Student: The target is a winged helix-turn-helix transcriptional regulator from Devosiaceae.

Target sequence: MALPEEHTIQLIAETYKLLGDPTRLRVLLTCLEGPIAVGDIAKTTGASQSLVSHHLRLLRAARLVRGTRRNKQVFYQAADDHIARILADMIAHAMEEHDLHDDDLAEPKTDEASSQV

Starting minibinder: QSEEDARVIARFHRFLRAMARNPEKGMEFLRRLLPDYSEAELREMLRKIQSAAGSDAALDNLDDGKFPIWELGDDPAAMEAFLQ

In silico complex, binder last:
């Protein structure tokens, strides 16, 4: 039941701070299905290659993704299975809250024609 | 957040344009960063940068899977040293 060491707490806090950027999160989520190259991440996320590359550098420095060089190209994927499981659980949690909303309730439209004009 | 992203990308564009303007210094940088590439490959990479230098959109999407443009930004201190 003891808390982790302070250094570990700081690393965890820095990780969550990085995940707070929606574009960077999209890039990370795309890497969970990796290995994948920058060009294909850009196509999947709709971001430019330079923006994707910027976020990949931040994610790699934080050890959330890893790059593997094959031939003369780098492919990215989640750094380990722990990161993938955490994100899957957060997605499941977010979808549970969505399922509790009644956004799909709609009154049937009457069949009356609008104006004859 | 998007403003900070834009500033980082603009700095990278400035670096690529500086490399295009000083091709011998650019080749020295490329040789050091990409030792597995031939002289011909590095000069072709530099020519692609040069041809895109007039357009931010072109600079944003330089890599068609053949050249590791994005590895050029992996060491911000080296980029800054190149600019100064």

Every structure and binding outcome here is computed, and none is measured.

What happens in the first round, with the binder changed from Y to F at position 37?

Tutor: Predicted binding is improved, so F37 enters the running best. In this loop, Y37 lies against the target's K72 and hydrogen-bonds to its backbone. Phenylalanine lacks the hydroxyl and gives up the bond but keeps the contact. The ring, which suits lysine's hydrocarbon stem, seems to be the useful part.

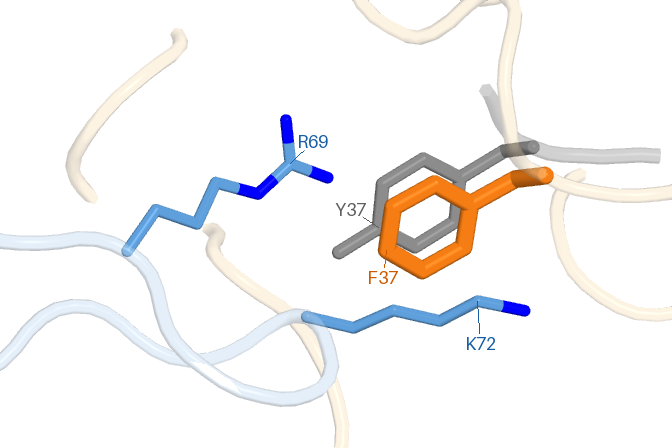
Y to F at position 37 is shown near the target's R69 and K72, with the old side chain gray, the new one orange and target residues blue. Only one of the repeated predictions is pictured each time, with dashes for its possible hydrogen bonds; the text counts only contacts that most of the models share.

Student: And F to Y at position 12?

Tutor: That reduces predicted binding, and F12 stays. On the first helix, F12 has no consistent partner, whereas Y12 reaches the target's S50. The binder's G65 also gains a hydrogen bond to target Q73. But its N61 and L62 lose theirs to target Q49, and its W70 leaves S50, which may outweigh the gains in this setting.

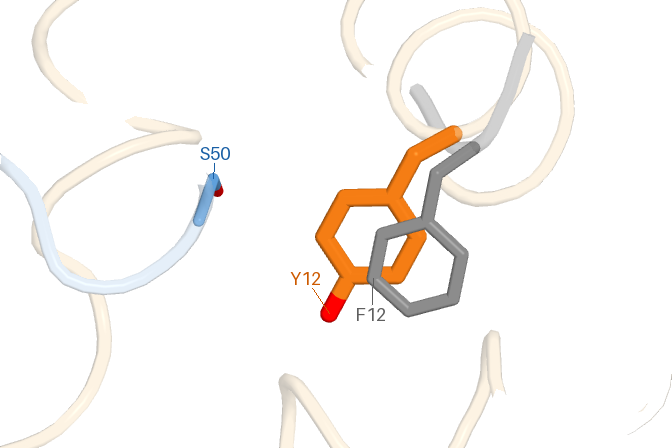
F to Y at position 12 appears beside the target's S50.

Student: What about E to W at position 41, P to L at 68 and D to E at 74?

Tutor: Predicted binding is greatly reduced, and all are dropped. W41, on the third helix, still touches the target's K72 but cannot form E41's salt bridge. The loop residue D74 pairs with target R57 and R60, while the longer E74 only grazes R57. L68 finds target V74, yet the binder shifts and its W70 leaves target V38 and Q49. Lost charge pairs are a plausible cause, though no change is isolated.

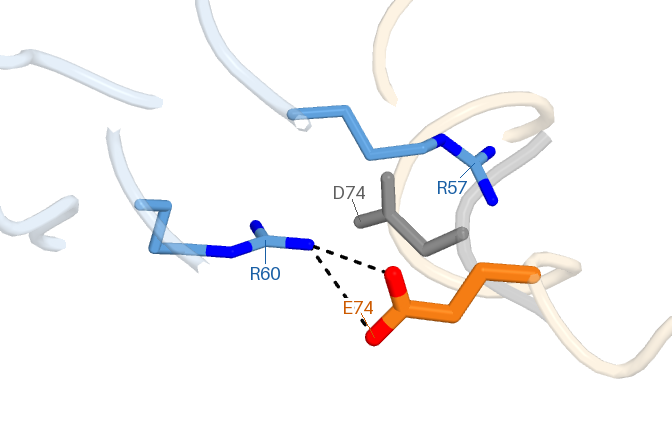
D to E at position 74 is drawn with the target's R57 and R60.

Student: How does V to A at position 8 fare?

Tutor: Predicted binding is essentially unchanged, so the running best keeps V8. Both side chains rest against the target's H54 from the first helix, suggesting that a methyl group is enough there.

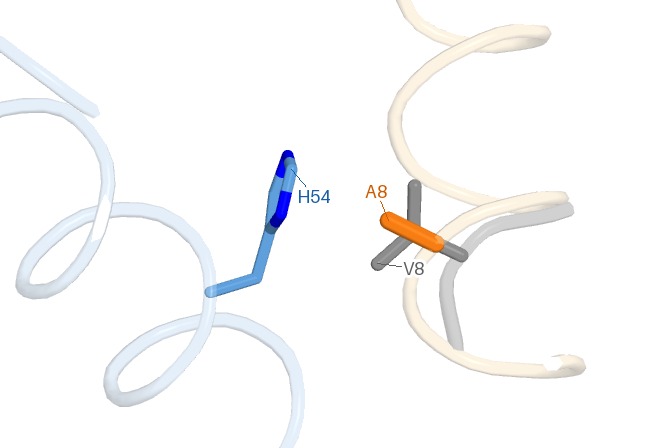
V to A at position 8 sits beside the target's H54.

Student: Next come Q to E at position 1, W to L at 70 and E to D at 71.

Tutor: These are set aside, with predicted binding sharply reduced. W70's broad ring spreads from its loop over the target's V38, Q49, S50 and S53, and its backbone bonds to R57. The smaller leucine retains only V38 and Q49. The shorter D71 still touches target V74 but loses the salt bridge to R69. E1 also has less contact than Q1 with target D21, a like charge. Any of these could contribute.

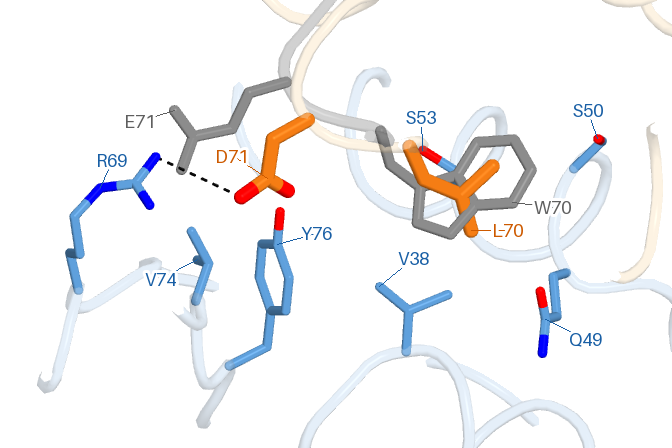
W to L at position 70 and E to D at 71 are shown with the target's V38, Q49, S50, S53, R69, V74 and Y76.

Student: Suppose we take N to S at position 61, W to N at 70 and E to D at 71?

Tutor: Predicted binding is heavily reduced, and the running best stands. No reliable arrangement of the complex emerges, so the new contacts are unknown. The changes remove N61, which bonds to the backbone of the target's Q49, along with W70's large surface and E71's reach toward target R69. Small polar residues probably cannot cover the same ground.

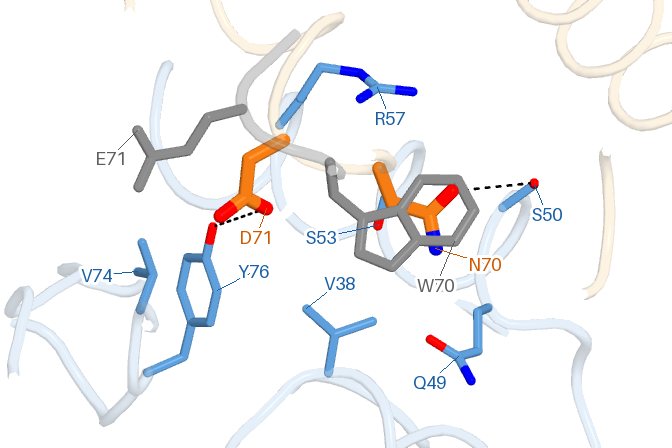
W to N at position 70 and E to D at 71 appear with the target's V38, Q49, S50, S53, R57, V74 and Y76.

Student: What of D to H at position 5, E to Y at 41 and D to Y at 60?

Tutor: There is a large reduction in predicted binding, so none is kept. The binder's placement becomes uncertain. In the running best, D5 hydrogen-bonds to the target's H54, E41 pairs with its K72, and D60, on the fourth helix, bonds to its Q49 and S50. Replacing all these acids with rings may disturb several anchors at once.

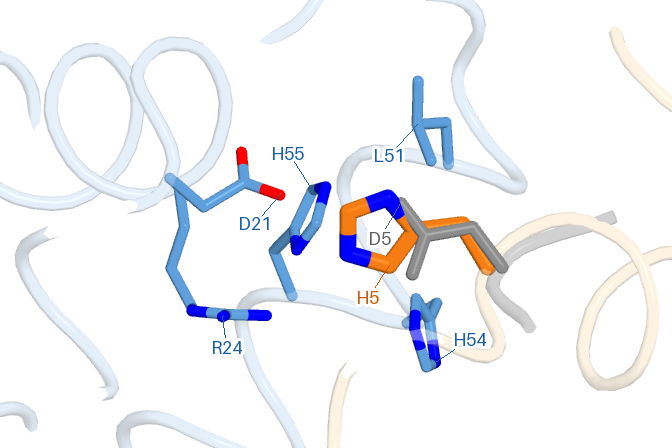
D to H at position 5 is laid onto the earlier design's pose, near the target's D21, R24, L51, H54 and H55.

Student: And Q to M at position 1, I to T at 9 and D to N at 74?

Tutor: Predicted binding is strongly reduced, and they are discarded. Without a dependable model of the complex, only the old contacts offer clues. Q1 touches the target's D21, I9 nestles against its S50 and L51, and D74 pairs with its R57 and R60. Threonine offers less nonpolar surface and asparagine has no charge, so either could matter.

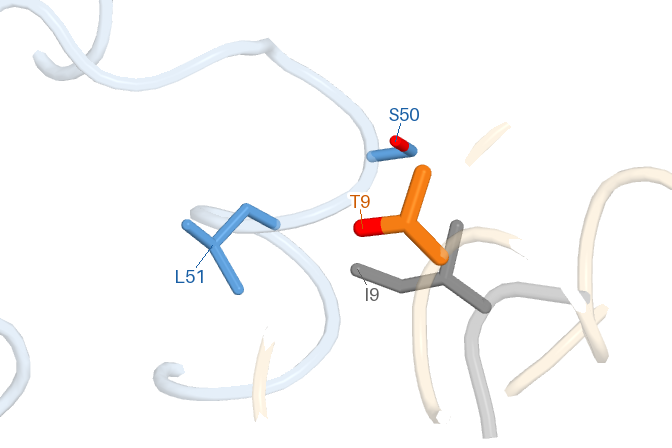
I to T at position 9 is drawn beside the target's S50 and L51.

Student: What does N to H at position 61 do alone?

Tutor: It greatly reduces predicted binding, so N61 remains. At the end of the fourth helix, asparagine hydrogen-bonds to the backbone of the target's Q49, whereas histidine merely brushes that residue. The binder's L62 and W70 also lose Q49 and its D5 loses close contact with target H54, although W70 gains target Y76. The ring appears to fit poorly where a compact amide works.

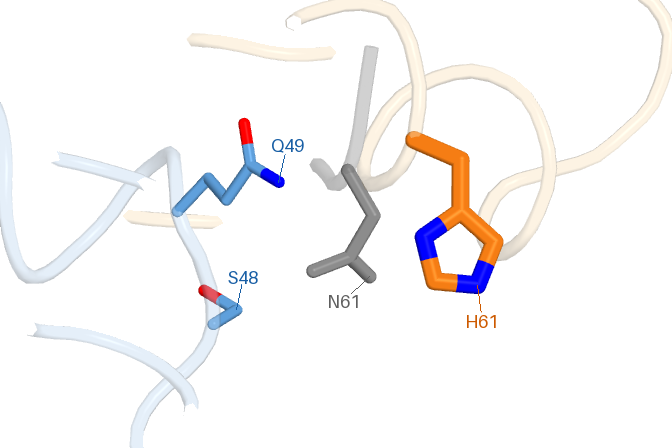
N to H at position 61 is shown with the target's S48 and Q49.

Student: How about D to E at position 5, I to L at 9 and N to D at 61?

Tutor: Predicted binding is again much reduced, and nothing carries forward. The changes look mild, yet the binder has no trustworthy placement. E5 lengthens the side chain by the target's H54, L9 moves a branch by its L51, and D61 removes the side-chain hydrogen-bond donor by its Q49. Exact shape and bonding may matter more than general resemblance.

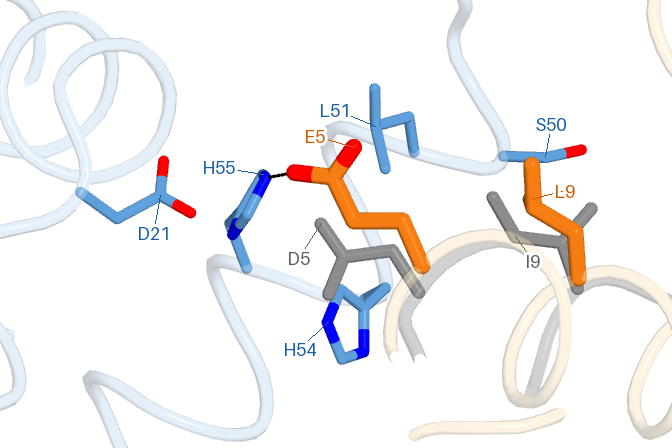
D to E at position 5 and I to L at 9 appear with the target's D21, S50, L51, H54 and H55.

Student: Then D to F at position 5, V to Y at 8 and L to N at 62?

Tutor: With predicted binding steeply reduced, the running best holds. How this variant docks is unresolved. D5 and V8 both meet the target's H54, where aromatic replacements might be crowded. L62 bonds to target Q49 through its backbone, so its side chain's role is unclear.

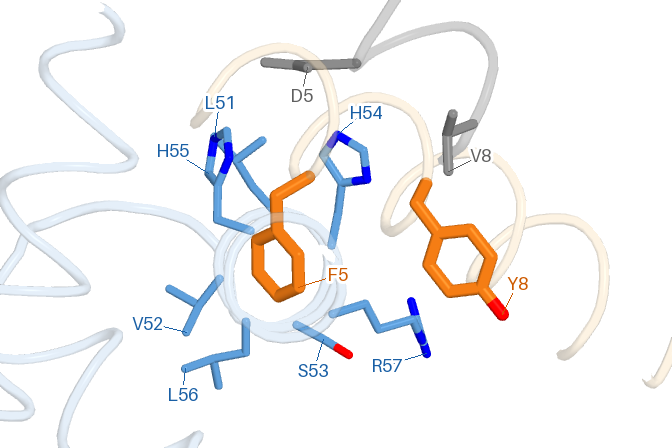
D to F at position 5 and V to Y at 8 are laid onto the earlier design's pose, along the target's L51 through R57.

Student: What about just I to Y at position 9?

Tutor: That alone greatly reduces predicted binding, so I9 stays. Isoleucine fits against the target's S50 and L51, but with tyrosine no convincing complex forms. I infer that the site has too little room for a long, rigid ring.

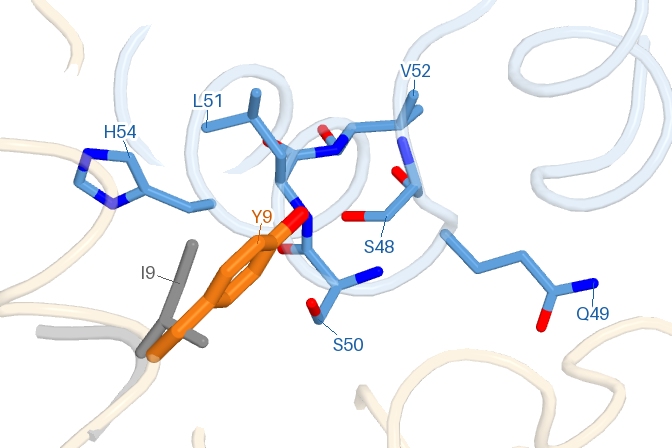
I to Y at position 9 is laid onto the earlier design's pose, near the target's S48, Q49, S50, L51, V52 and H54.

Student: Now F to Y at position 12, H to F at 13 and L to R at 33?

Tutor: Predicted binding is improved, and all three join the running best. H13 hardly reaches the target's S50, while the more hydrophobic F13 settles against it. The binder's D36 gains a backbone bond to target K72, and its D60 rearranges its bonds to Q49 and S50. Y12, unfavorable alone, has no consistent partner here, and R33, on the second helix, puts a positive charge near target R69. F13 is a tempting explanation, but the credit belongs to the group.

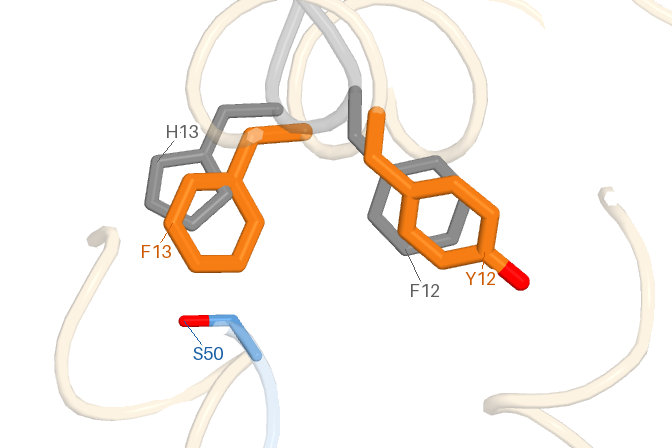
H to F at position 13 and F to Y at 12 are drawn with the target's S50.

Student: What follows from D to N at position 36, E to D at 41 and L to Y at 62?

Tutor: Predicted binding is greatly reduced, and they are left behind. D41 preserves the salt bridge to the target's K72, but N36 loses the backbone bond to it, and Y62 loses the one to target Q49. The binder's E71 trades contact with target Y76 for a salt bridge to R60. Side-chain changes may be repositioning the loops whose backbones make those bonds.

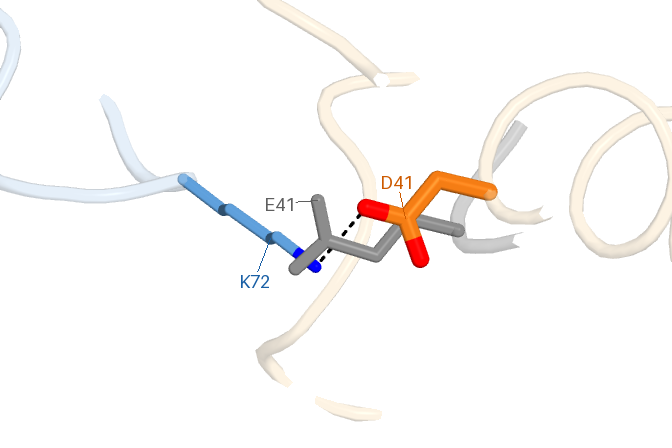
E to D at position 41 is shown beside the target's K72.

Student: And Q to S at position 1, V to A at 8 and R to Q at 11?

Tutor: Together they improve predicted binding and become part of the running best. S1 gives up a faint contact with the target's D21, A8 still meets its H54, and neither R11 nor Q11 has a regular partner. These contacts don't explain the gain, and A8 alone made no clear difference earlier.

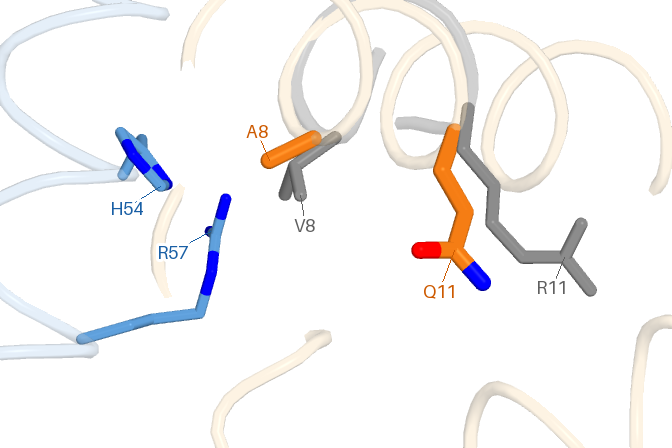
V to A at position 8 and R to Q at 11 appear with the target's H54 and R57.

Student: How do D to E at position 5, L to Y at 62 and G to L at 73 fare?

Tutor: A large reduction in predicted binding rules them out. E5 moves its hydrogen bond from the target's H54 to H55, still near the like-charged D21. Y62 loses the backbone bond to target Q49, and L73 loses glycine's slight touch on R57. The binder's D60 and W70 also lose backbone bonds, to target Q49 and S53 respectively. The loop may not accommodate the extra bulk.

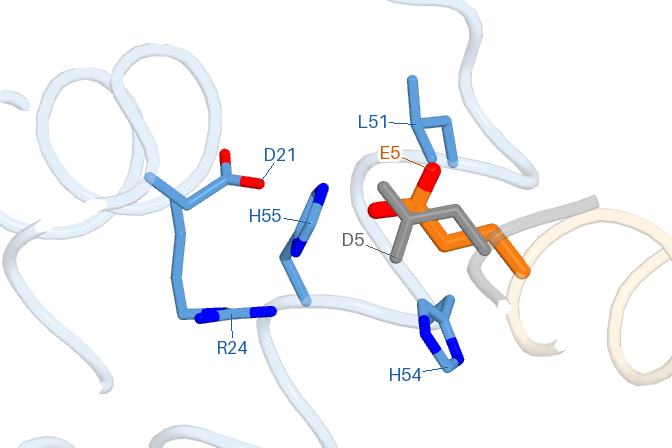
D to E at position 5 is drawn with the target's D21, R24, L51, H54 and H55.

Student: What about D to Y at position 5, F to L at 13 and E to W at 71?

Tutor: Predicted binding is far reduced, so none is adopted. Y5 looks attractive, replacing charge repulsion with a hydrogen bond to the target's D21 and touching its L51, H54 and H55. However, D5's bond to H54 goes, L13 loses target S50, and W71 keeps target V74 but loses E71's hydrogen bond to Y76. A local gain may be swamped by such losses.

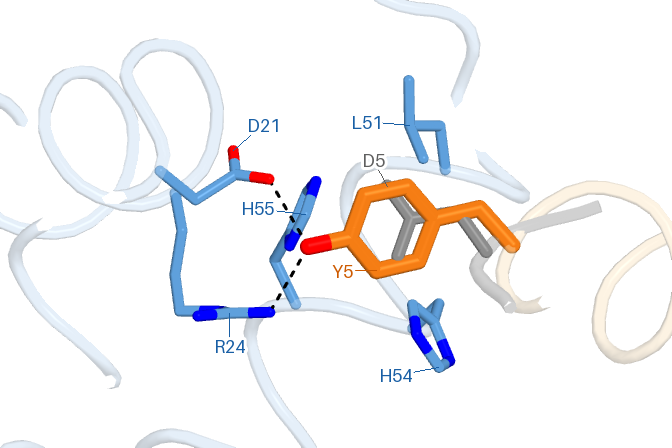
D to Y at position 5 is shown with the target's D21, R24, L51, H54 and H55.

Student: And K to E at position 66?

Tutor: Predicted binding is about unchanged, and K66 stays. Either loop residue only skims the target's K72, probably too loosely for the charge reversal to matter.

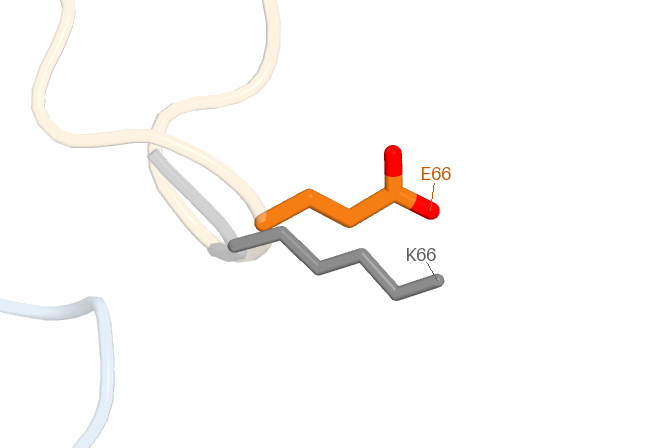
K to E at position 66 is shown with no target residue close enough to draw.

Student: Which design is best overall?

Tutor: The one from round 15, with a confidently modelled interface and predicted binding greatly improved over the start. It carries S1, A8, Q11, Y12, F13, R33 and F37.

Final sequence: SSEEDARAIAQYFRFLRAMARNPEKGMEFLRRRLPDFSEAELREMLRKIQSAAGSDAALDNLDDGKFPIWELGDDPAAMEAFLQ

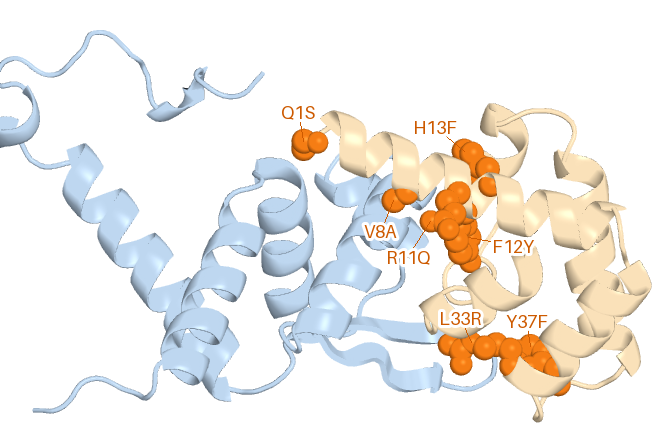
The whole final complex is shown with the target pale blue, the binder pale orange and side chains that differ from the start as orange spheres.

Student: So what does this target want from a binder?

Tutor: The predictions favor a close fit around the target's Q49 to H54. The binder's first helix supplies a short acid at position 5, a small residue at 8, isoleucine at 9 and a ring at 13, with Y12 resting on target R57 in the final model. Its D60 and L62 backbone provide hydrogen bonds around Q49 and S50, with N61 alongside and W70 as a broad cover.

Farther out, they favor F37 against the target's K72 and acids facing its basic residues: binder D36 with R69, E41 with K72, and D74 with R60. The binder's E71 bonds to target Y76.

The clearest things to avoid are tyrosine at binder position 9 and histidine at 61, each costly alone. Replacing D5, L62 or D74, or shrinking W70, also goes with reduced predicted binding, though only ever in combination with other changes.